Scientist: The target is the small subunit of exodeoxyribonuclease 7 from Methanosarcinales, possibly just one domain of it. Its sequence is: MNSDNDKDDINLEDALAELEDITNKIEEGDLSLDESLALFEQGIALTRLCSSKLETARQKIEKLVEDNKTEEMEIE

The binder is a nanobody, numbered sequentially along the chain rather than by an antibody scheme. It starts as: QVQLVESGGGVVQAGGSLRLSCAASGSSISVYVLAWYRQAPGNVRRLVAAISSGGILTNYEDSVRGRFTISRDNAENTVSLQMNSLKPEDTAIYYCNVRTSFEIPGGEYSSWGQGTQVTVSS

Backbone model:
Amino acid sequence: MNSDNDKDDINLEDALAELEDITNKIEEGDLSLDESLALFEQGIALTRLCSSKLETARQKIEKLVEDNKTEEMEIE
Amino acid sequence: QVQLVESGGGVVQAGGSLRLSCAASGSSISVYVLAWYRQAPGNVRRLVAAISSGGILTNYEDSVRGRFTISRDNAENTVSLQMNSLKPEDTAIYYCNVRTSFEIPGGEYSSWGQGTQVTVSS
């Protein structure tokens, strides 16, 4: 069974939408300190997930650009 | 502190469906990640499904993806697990809990309840 590796199946757009929802809830100001901290912790975890997915995408793009530069150098 | 009571378990034939429900009391669950776990005999309690505080993100164990659906009703202070296409390996005691984080193990806000038994016969 494939366990924690599939956590990266989370869609980046959905993660950003969840972050926006969390930010709106914190900004509305109706929360206790403990409730605000629970949302803040969720936000930090989602931010780390988004950063990881963006870095993975950046590396894939850089690889494609690097491969394309090699092909362009072979053109007369 | 949130108190949680699971219900909806039972005996069902393979291929059948059950809907589990978890009622929370003591405080609102609207800001927390909610999750279902299960524990088969002789095994550790494992995460089955989780749902974010906004309900936009869900995560499922691979073996249940496509068959189980976690949902939440913040107005009713409940979380549910719709289980379709049940298999004998889904047999376990099912628990719900509140989490502080979508991904970090052990961030449970409340103590474990008694759970609800699901038994799937072949």

Where does it sit?

Colleague: On a mostly helical surface, where acidic residues such as Glu18 lie near hydrophobic ones such as Leu39 and Leu46. The binder's CDR1 lies against target Glu35, Ala38, Leu39 and Gln42, while CDR2 gathers around Glu18. Every structure and outcome here is computed, with nothing measured in a lab.

Scientist: The first design combines I56R and N59R in CDR2 with E108S in CDR3. Binder Ile56 rests on target Asp14, Ala17 and Glu18, while Asn59 and Glu108 have no stable partners. Does it outperform the starting binder?

Colleague: Yes, it is predicted to, and it becomes the current lead. Arg56 forms a salt bridge with target Asp21, Arg59 grazes Ile10, and Ser108 hydrogen-bonds to Glu41 through backbone and side chain. Adding positive charge and removing negative charge plausibly suits this acidic surface, though no single swap can take the credit.

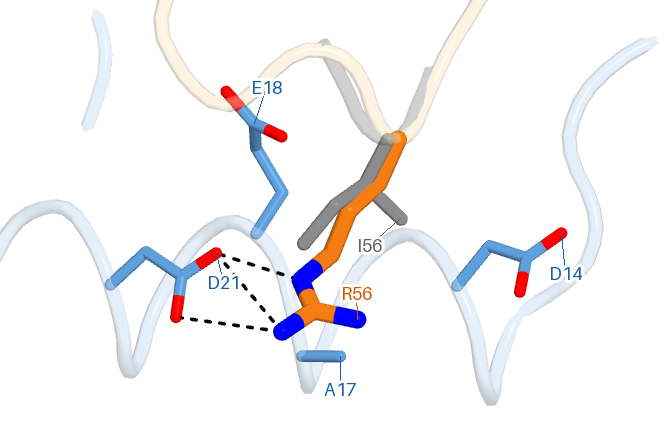
I56R beside target Asp14, Ala17, Glu18 and Asp21, with the old side chain gray, the new one orange and target residues blue. These views use one predicted model apiece and draw its polar contacts as dashes; a bond that most other predictions lack is treated as absent in the text.

Scientist: Judge S108D, which replaces the serine bonded to target Glu41. Does binding drop?

Colleague: Yes, predicted binding drops. Asp108 has no lasting contact with the target. Its carboxylate cannot donate a hydrogen bond as the hydroxyl does, and probably repels Glu41.

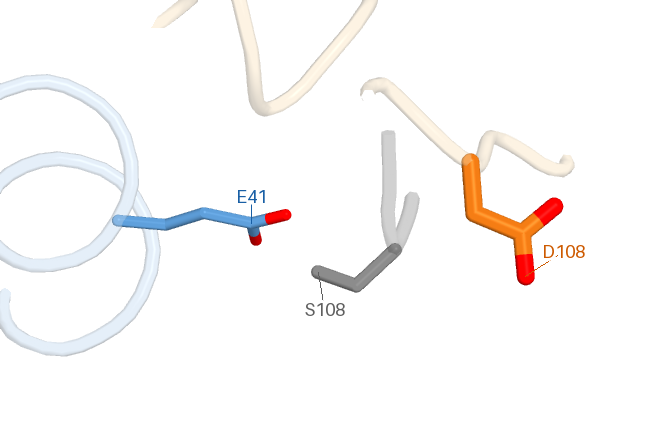
S108D with target Glu41.

Scientist: Binder Glu103, in CDR3, only brushes target Ile10 and Leu49. After E103Q, how well does the nanobody bind?

Colleague: Probably about as well as before, so the current lead stays. Gln103 just grazes target Ala45. With so little contact either way, the charge seems to matter little in this design.

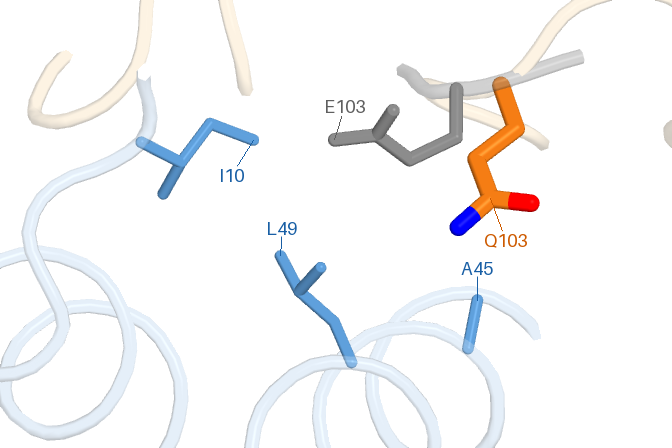
E103Q with target Ile10, Ala45 and Leu49.

Scientist: In CDR2, Ser53 hydrogen-bonds to target Glu18 and Gln42. Would S53N loosen the binder's grip?

Colleague: Yes, its grip is expected to loosen. Asn53 keeps a backbone bond to Glu18 and leans on Gln42, but the side-chain hydrogen bonds are gone. The longer amide apparently cannot match the hydroxyl's geometry.

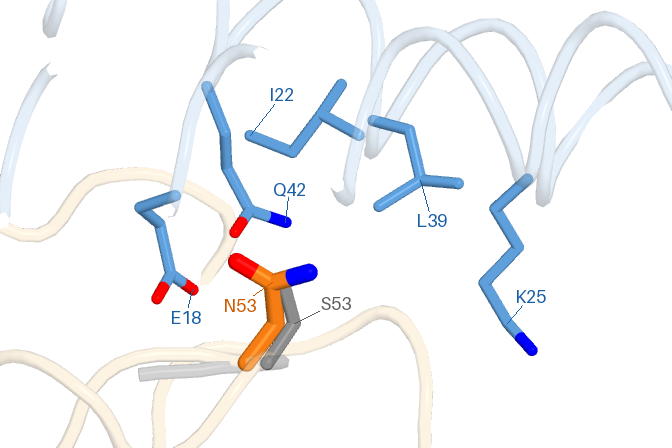
S53N among target Glu18, Ile22, Lys25, Leu39 and Gln42.

Scientist: Imagine that same bridging serine changed by S53P instead. How would affinity compare?

Colleague: Predicted affinity is lower than the current lead's. Pro53 sits against target Leu39 and Gln42, but has neither a hydroxyl nor a backbone NH to donate. Binder Val31 and Val33 also lose contacts with Gln42. Phe102 gains a backbone bond there, which seems too little compensation.

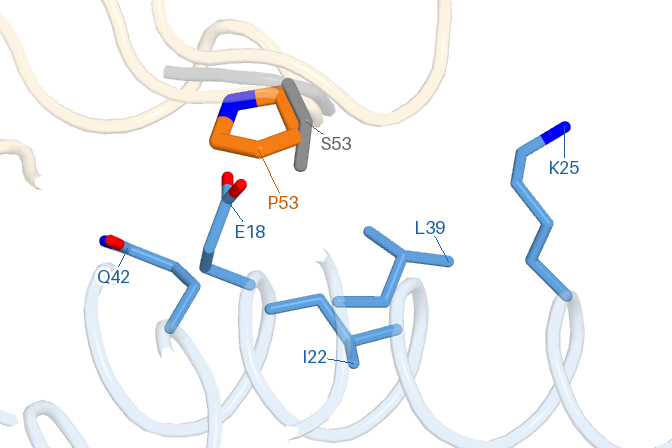
S53P among target Glu18, Ile22, Lys25, Leu39 and Gln42.

Scientist: Ser30, in CDR1, is only just in touch with target Lys25. Does S30E compromise recognition?

Colleague: No, predicted recognition is essentially unaffected, and the swap is not kept. Glu30 does form a salt bridge with Lys25. A pair at the edge of an interface may gain little over being surrounded by water.

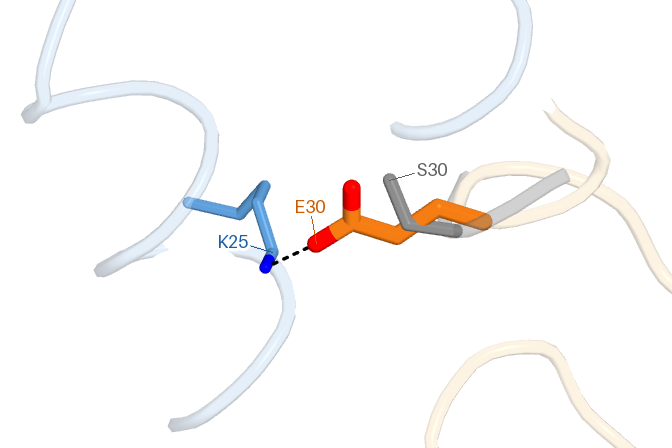
S30E with target Lys25.

Scientist: Gly107, in CDR3, makes a glancing contact with target Glu41. Does G107K outperform the current lead?

Colleague: No, it is predicted to underperform. Lys107 finds no steady partner. Binder Thr100 loses its contact with target Ala38 and its hydrogen bond to Glu41, and Ser108 loses its backbone bond to Glu41. Glycine may permit a loop shape that these neighbors need.

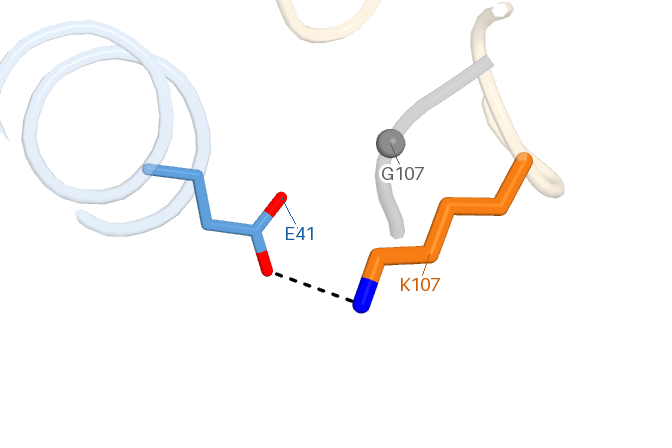
G107K near target Glu41, with the old binder laid onto the new pose.

Scientist: Judge Y32D, in CDR1, where the tyrosine lies against target Ala38. Does binding drop?

Colleague: Yes, it drops sharply in the prediction. Asp32 merely grazes target Gln42, and the same Thr100 and Ser108 contacts disappear. The ring probably both covers Ala38 and supports CDR3, which a short, charged side chain cannot do.

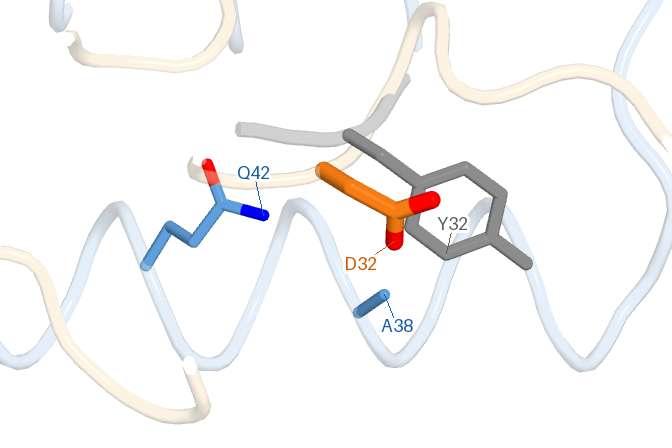
Y32D with target Ala38 and Gln42.

Scientist: Take R56I, L57R and T100L together. Binder Arg56 pairs with target Asp21, Leu57 covers Ile10, Asp14, Ala15 and Glu18, and Thr100 touches Ala38 and bonds to Glu41. How well does this design bind?

Colleague: Probably far less well. It has no reliable predicted placement on the target, so there are no new contacts to read. It gives up a salt bridge and a hydroxyl while putting charge on a partly hydrophobic patch, and any of those might contribute.

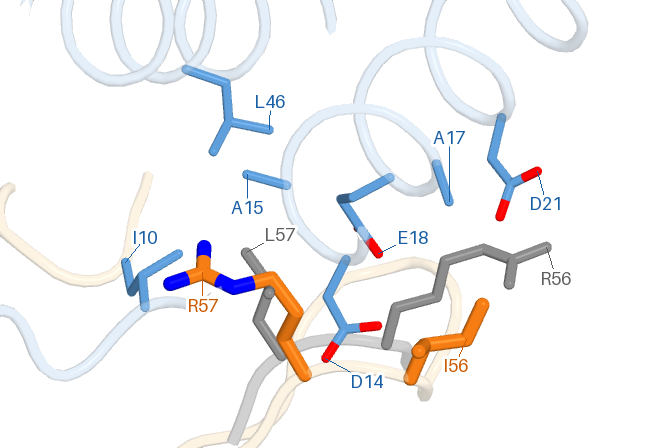
L57R and R56I laid onto the earlier design's pose, with target Ile10, Asp14, Ala15, Ala17, Glu18, Asp21 and Leu46.

Scientist: What about L57F alone, replacing the leucine over target Ile10, Asp14, Ala15 and Glu18? Would the binder lose grip?

Colleague: Yes, its predicted grip loosens greatly. Phe57 keeps Ile10 and Ala15 and reaches target Leu46 and Leu49, but leaves Asp14 and Glu18. Binder Ser53 loses its bonds to Glu18, and Ser52 no longer nestles against it. Despite some new contacts nearby, the bulky ring seems to push CDR2 off that glutamate.

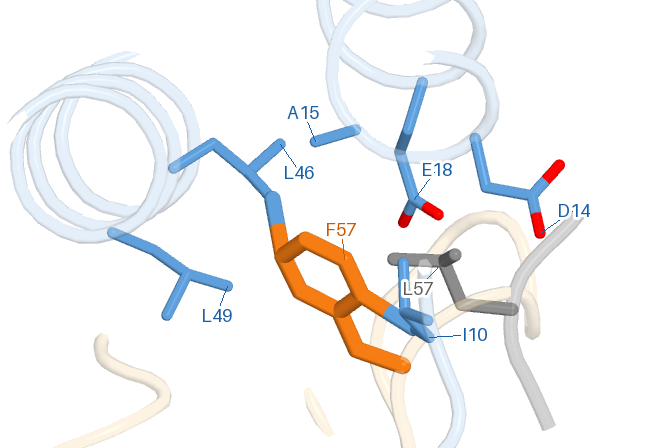
L57F among target Ile10, Asp14, Ala15, Glu18, Leu46 and Leu49.

Scientist: Imagine S52G, S53A and T100V combined. Both serines hydrogen-bond to target Glu18, Ser53 also to Gln42, and Thr100 to Glu41. How would affinity compare?

Colleague: It is predicted to be much lower. Gly52 hardly reaches Glu18, Ala53 keeps only a backbone bond to it, and Val100 touches target Ala38 and Glu41 without a hydrogen bond. Binder Arg56 also stops resting on Glu18. Losing the hydroxyls is the likely cause, though their shares can't be separated.

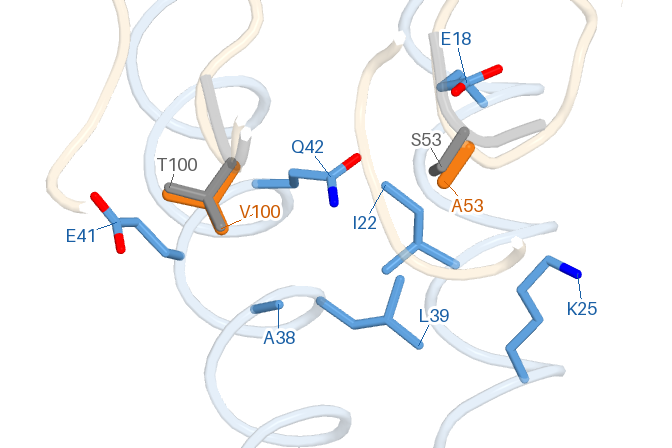
S53A and T100V with target Glu18, Ile22, Lys25, Ala38, Leu39, Glu41 and Gln42.

Scientist: Back to binder Ser108 and its hydrogen bonds to target Glu41. Does S108K compromise recognition?

Colleague: Yes, according to the prediction. Lys108 only skims Glu41 despite its opposite charge. Since aspartate also does worse, a short, neutral hydrogen-bond donor appears to suit this position better than either charge.

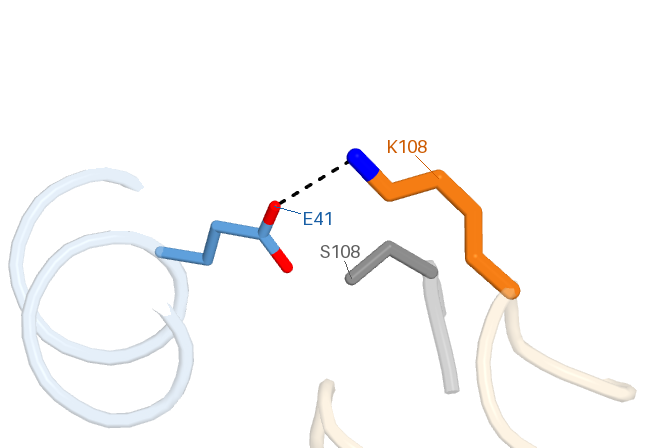
S108K with target Glu41.

Scientist: Within CDR3, consider T100G, E103D and I104P. Thr100 holds target Ala38 and Glu41, Glu103 brushes Ile10 and Leu49, and Ile104 has no regular contact. Does this outperform the current lead?

Colleague: No, it is expected to underperform. Gly100 has only faint contact with target Ala38, Glu41 and Gln42, while Asp103 and Pro104 have nothing steady. Losing threonine's hold is a plausible cause, but glycine and proline could also reshape the loop.

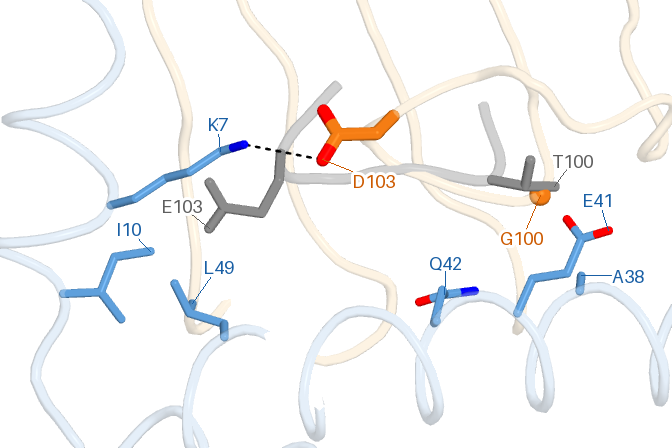
T100G and E103D with target Lys7, Ile10, Ala38, Glu41, Gln42 and Leu49.

Scientist: Judge G55E, T100S and S108N together. Binder Gly55 grazes target Glu18, while Thr100 and Ser108 both bond to Glu41. Does binding drop?

Colleague: Yes, computed binding drops, and the contacts don't explain it well. Ser100 and Asn108 keep the bonds to Glu41, and Glu55 still grazes Glu18. An acid beside that glutamate could be unfavorable, but the swap is not isolated.

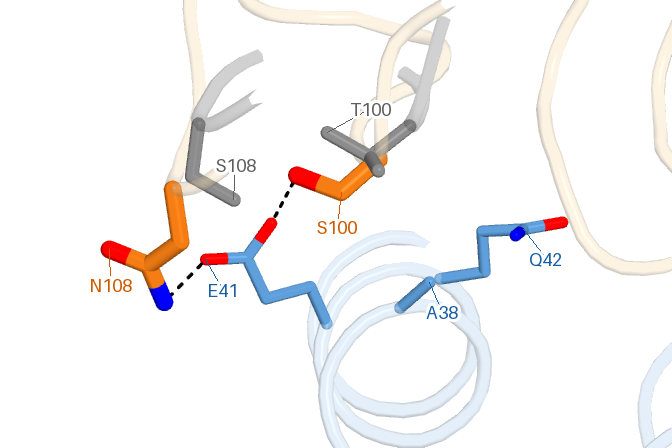
T100S and S108N with target Ala38, Glu41 and Gln42.

Scientist: Return to binder Leu57, against target Ile10, Asp14, Ala15 and Glu18. After L57V, how well does the nanobody bind?

Colleague: Probably better, and this becomes the current lead. Val57 keeps those partners and adds target Leu46. Binder Arg59 settles onto Asp6 and Ile10, Ser53 trades its backbone bond from Glu18 to Gln42, and Phe102 leaves Ile10. Together with the phenylalanine result, this suggests that a compact hydrophobic side chain lets CDR2 seat more snugly.

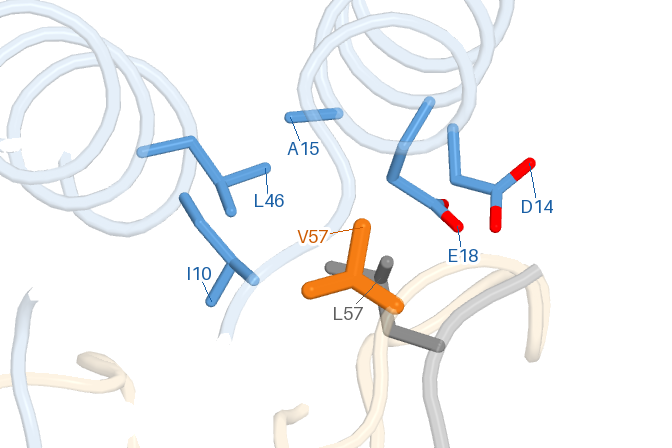
L57V among target Ile10, Asp14, Ala15, Glu18 and Leu46.

Scientist: Phe102, in CDR3, rests on target Leu46 and Leu49. Would F102L loosen the grip?

Colleague: No, the predicted grip tightens, making this the current lead. Leu102 keeps Leu46, and binder Glu103 now lies against Leu49. The smaller side chain may preserve the hydrophobic contact while letting its neighbor approach the helix.

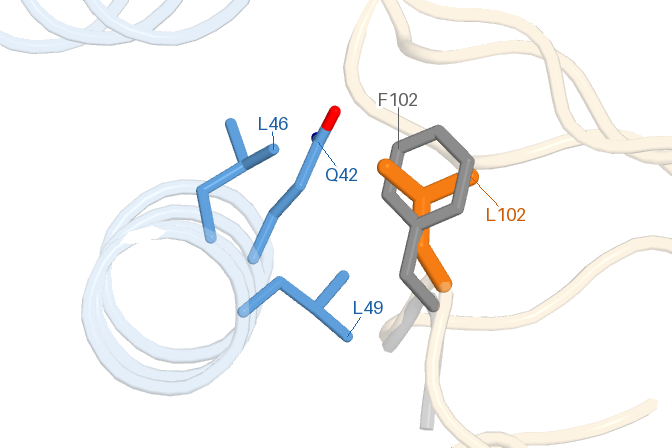
F102L with target Gln42, Leu46 and Leu49.

Scientist: Imagine S30V, S52R and S101H together. Binder Ser30 brushes target Lys25, Ser52 bonds to Glu18, and Ser101 grazes Ala45. How would affinity compare?

Colleague: Predicted affinity is far lower, and the binder shifts position. Val30 meets target Leu31 and Glu35, Arg52 forms a salt bridge with Asp8, and His101 has no stable contact. The hydroxyl bonds from binder positions 52 and 53 to Glu18 vanish, as do the Tyr32 contact with Ala38 and the Val33 contact with Gln42. Arginine may be too large here, though the other swaps could share the blame.

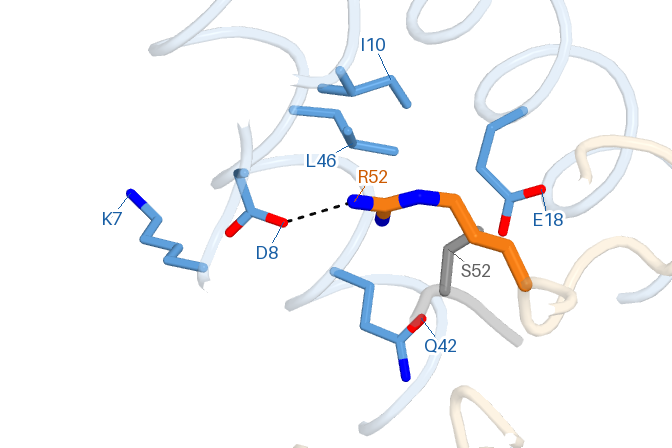
S52R with target Lys7, Asp8, Ile10, Glu18, Gln42 and Leu46.

Scientist: In CDR2, take S52K, R56Q and R59Y. Ser52 bonds to target Glu18, Arg56 pairs with Asp21, and Arg59 lies on Asp6 and Ile10. Is recognition compromised?

Colleague: Yes, it is predicted to be severely compromised, and no dependable binding pose emerges. Removing both arginines and crowding the serine's place could undermine CDR2's hold, but the effects can't be told apart.

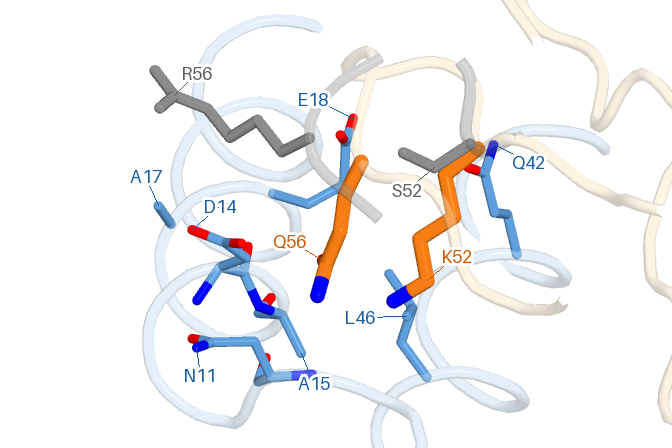
R56Q and S52K laid onto the earlier design's pose, with target Asn11, Asp14, Ala15, Ala17, Glu18, Gln42 and Leu46.

Scientist: Binder Ser53 still links target Glu18 and Gln42. Does S53E outperform the current lead?

Colleague: No, it underperforms in the prediction. Glu53 pairs with target Lys25, touches Leu39 and keeps the backbone bond to Gln42, but it brings negative charge close to Glu18. As with asparagine and proline, the bridging hydroxyl is missing, which is probably the shared cost.

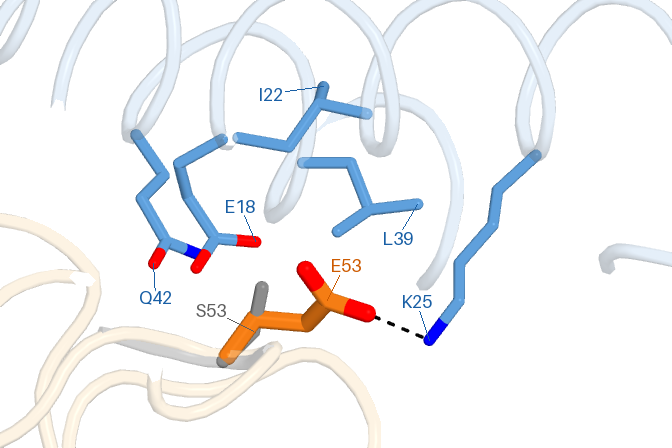
S53E among target Glu18, Ile22, Lys25, Leu39 and Gln42.

Scientist: Which design is best overall?

Colleague: The one carrying I56R, L57V, N59R, F102L and E108S. It is predicted to bind far better than the start, with a confidently modelled interface. Its sequence is: QVQLVESGGGVVQAGGSLRLSCAASGSSISVYVLAWYRQAPGNVRRLVAAISSGGRVTRYEDSVRGRFTISRDNAENTVSLQMNSLKPEDTAIYYCNVRTSLEIPGGSYSSWGQGTQVTVSS

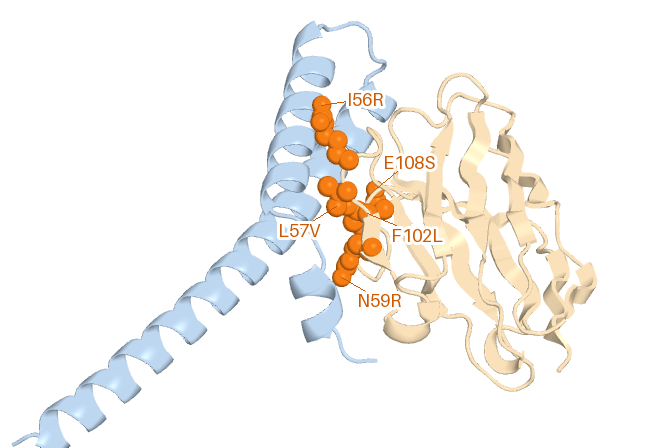
The whole final complex, with the target pale blue, the binder pale orange and side chains that differ from the start as orange spheres.

Scientist: So what does this target want from a binder?

Colleague: The predictions favor small, neutral hydrogen-bond donors around target Glu18, Gln42 and Glu41. Binder Ser52 and Ser53 hold Glu18, with Ser53 also reaching Gln42, while Thr100 and Ser108 hold Glu41. The direct evidence is strongest for the two serines changed singly, Ser53 and Ser108.

They also favor modestly sized hydrophobic side chains, with binder Val57 on target Ile10, Ala15 and Leu46, and Leu102 on Leu46. Binder Tyr32 over target Ala38 and the flexible Gly107 are worth keeping. Arg56 pairs with target Asp21 and Arg59 covers Asp6 and Ile10, though neither is changed alone. Binder Glu103 ends up paired with target Arg48, but its value in that arrangement is untested.

The predictions argue against aromatic rings at binder positions 57 and 102, charge at 53, 107 or 108, an acid at 32 and, less certainly, long side chains at 52. A new salt bridge does not guarantee a gain, especially when it costs the hydrogen bonds to target Glu18.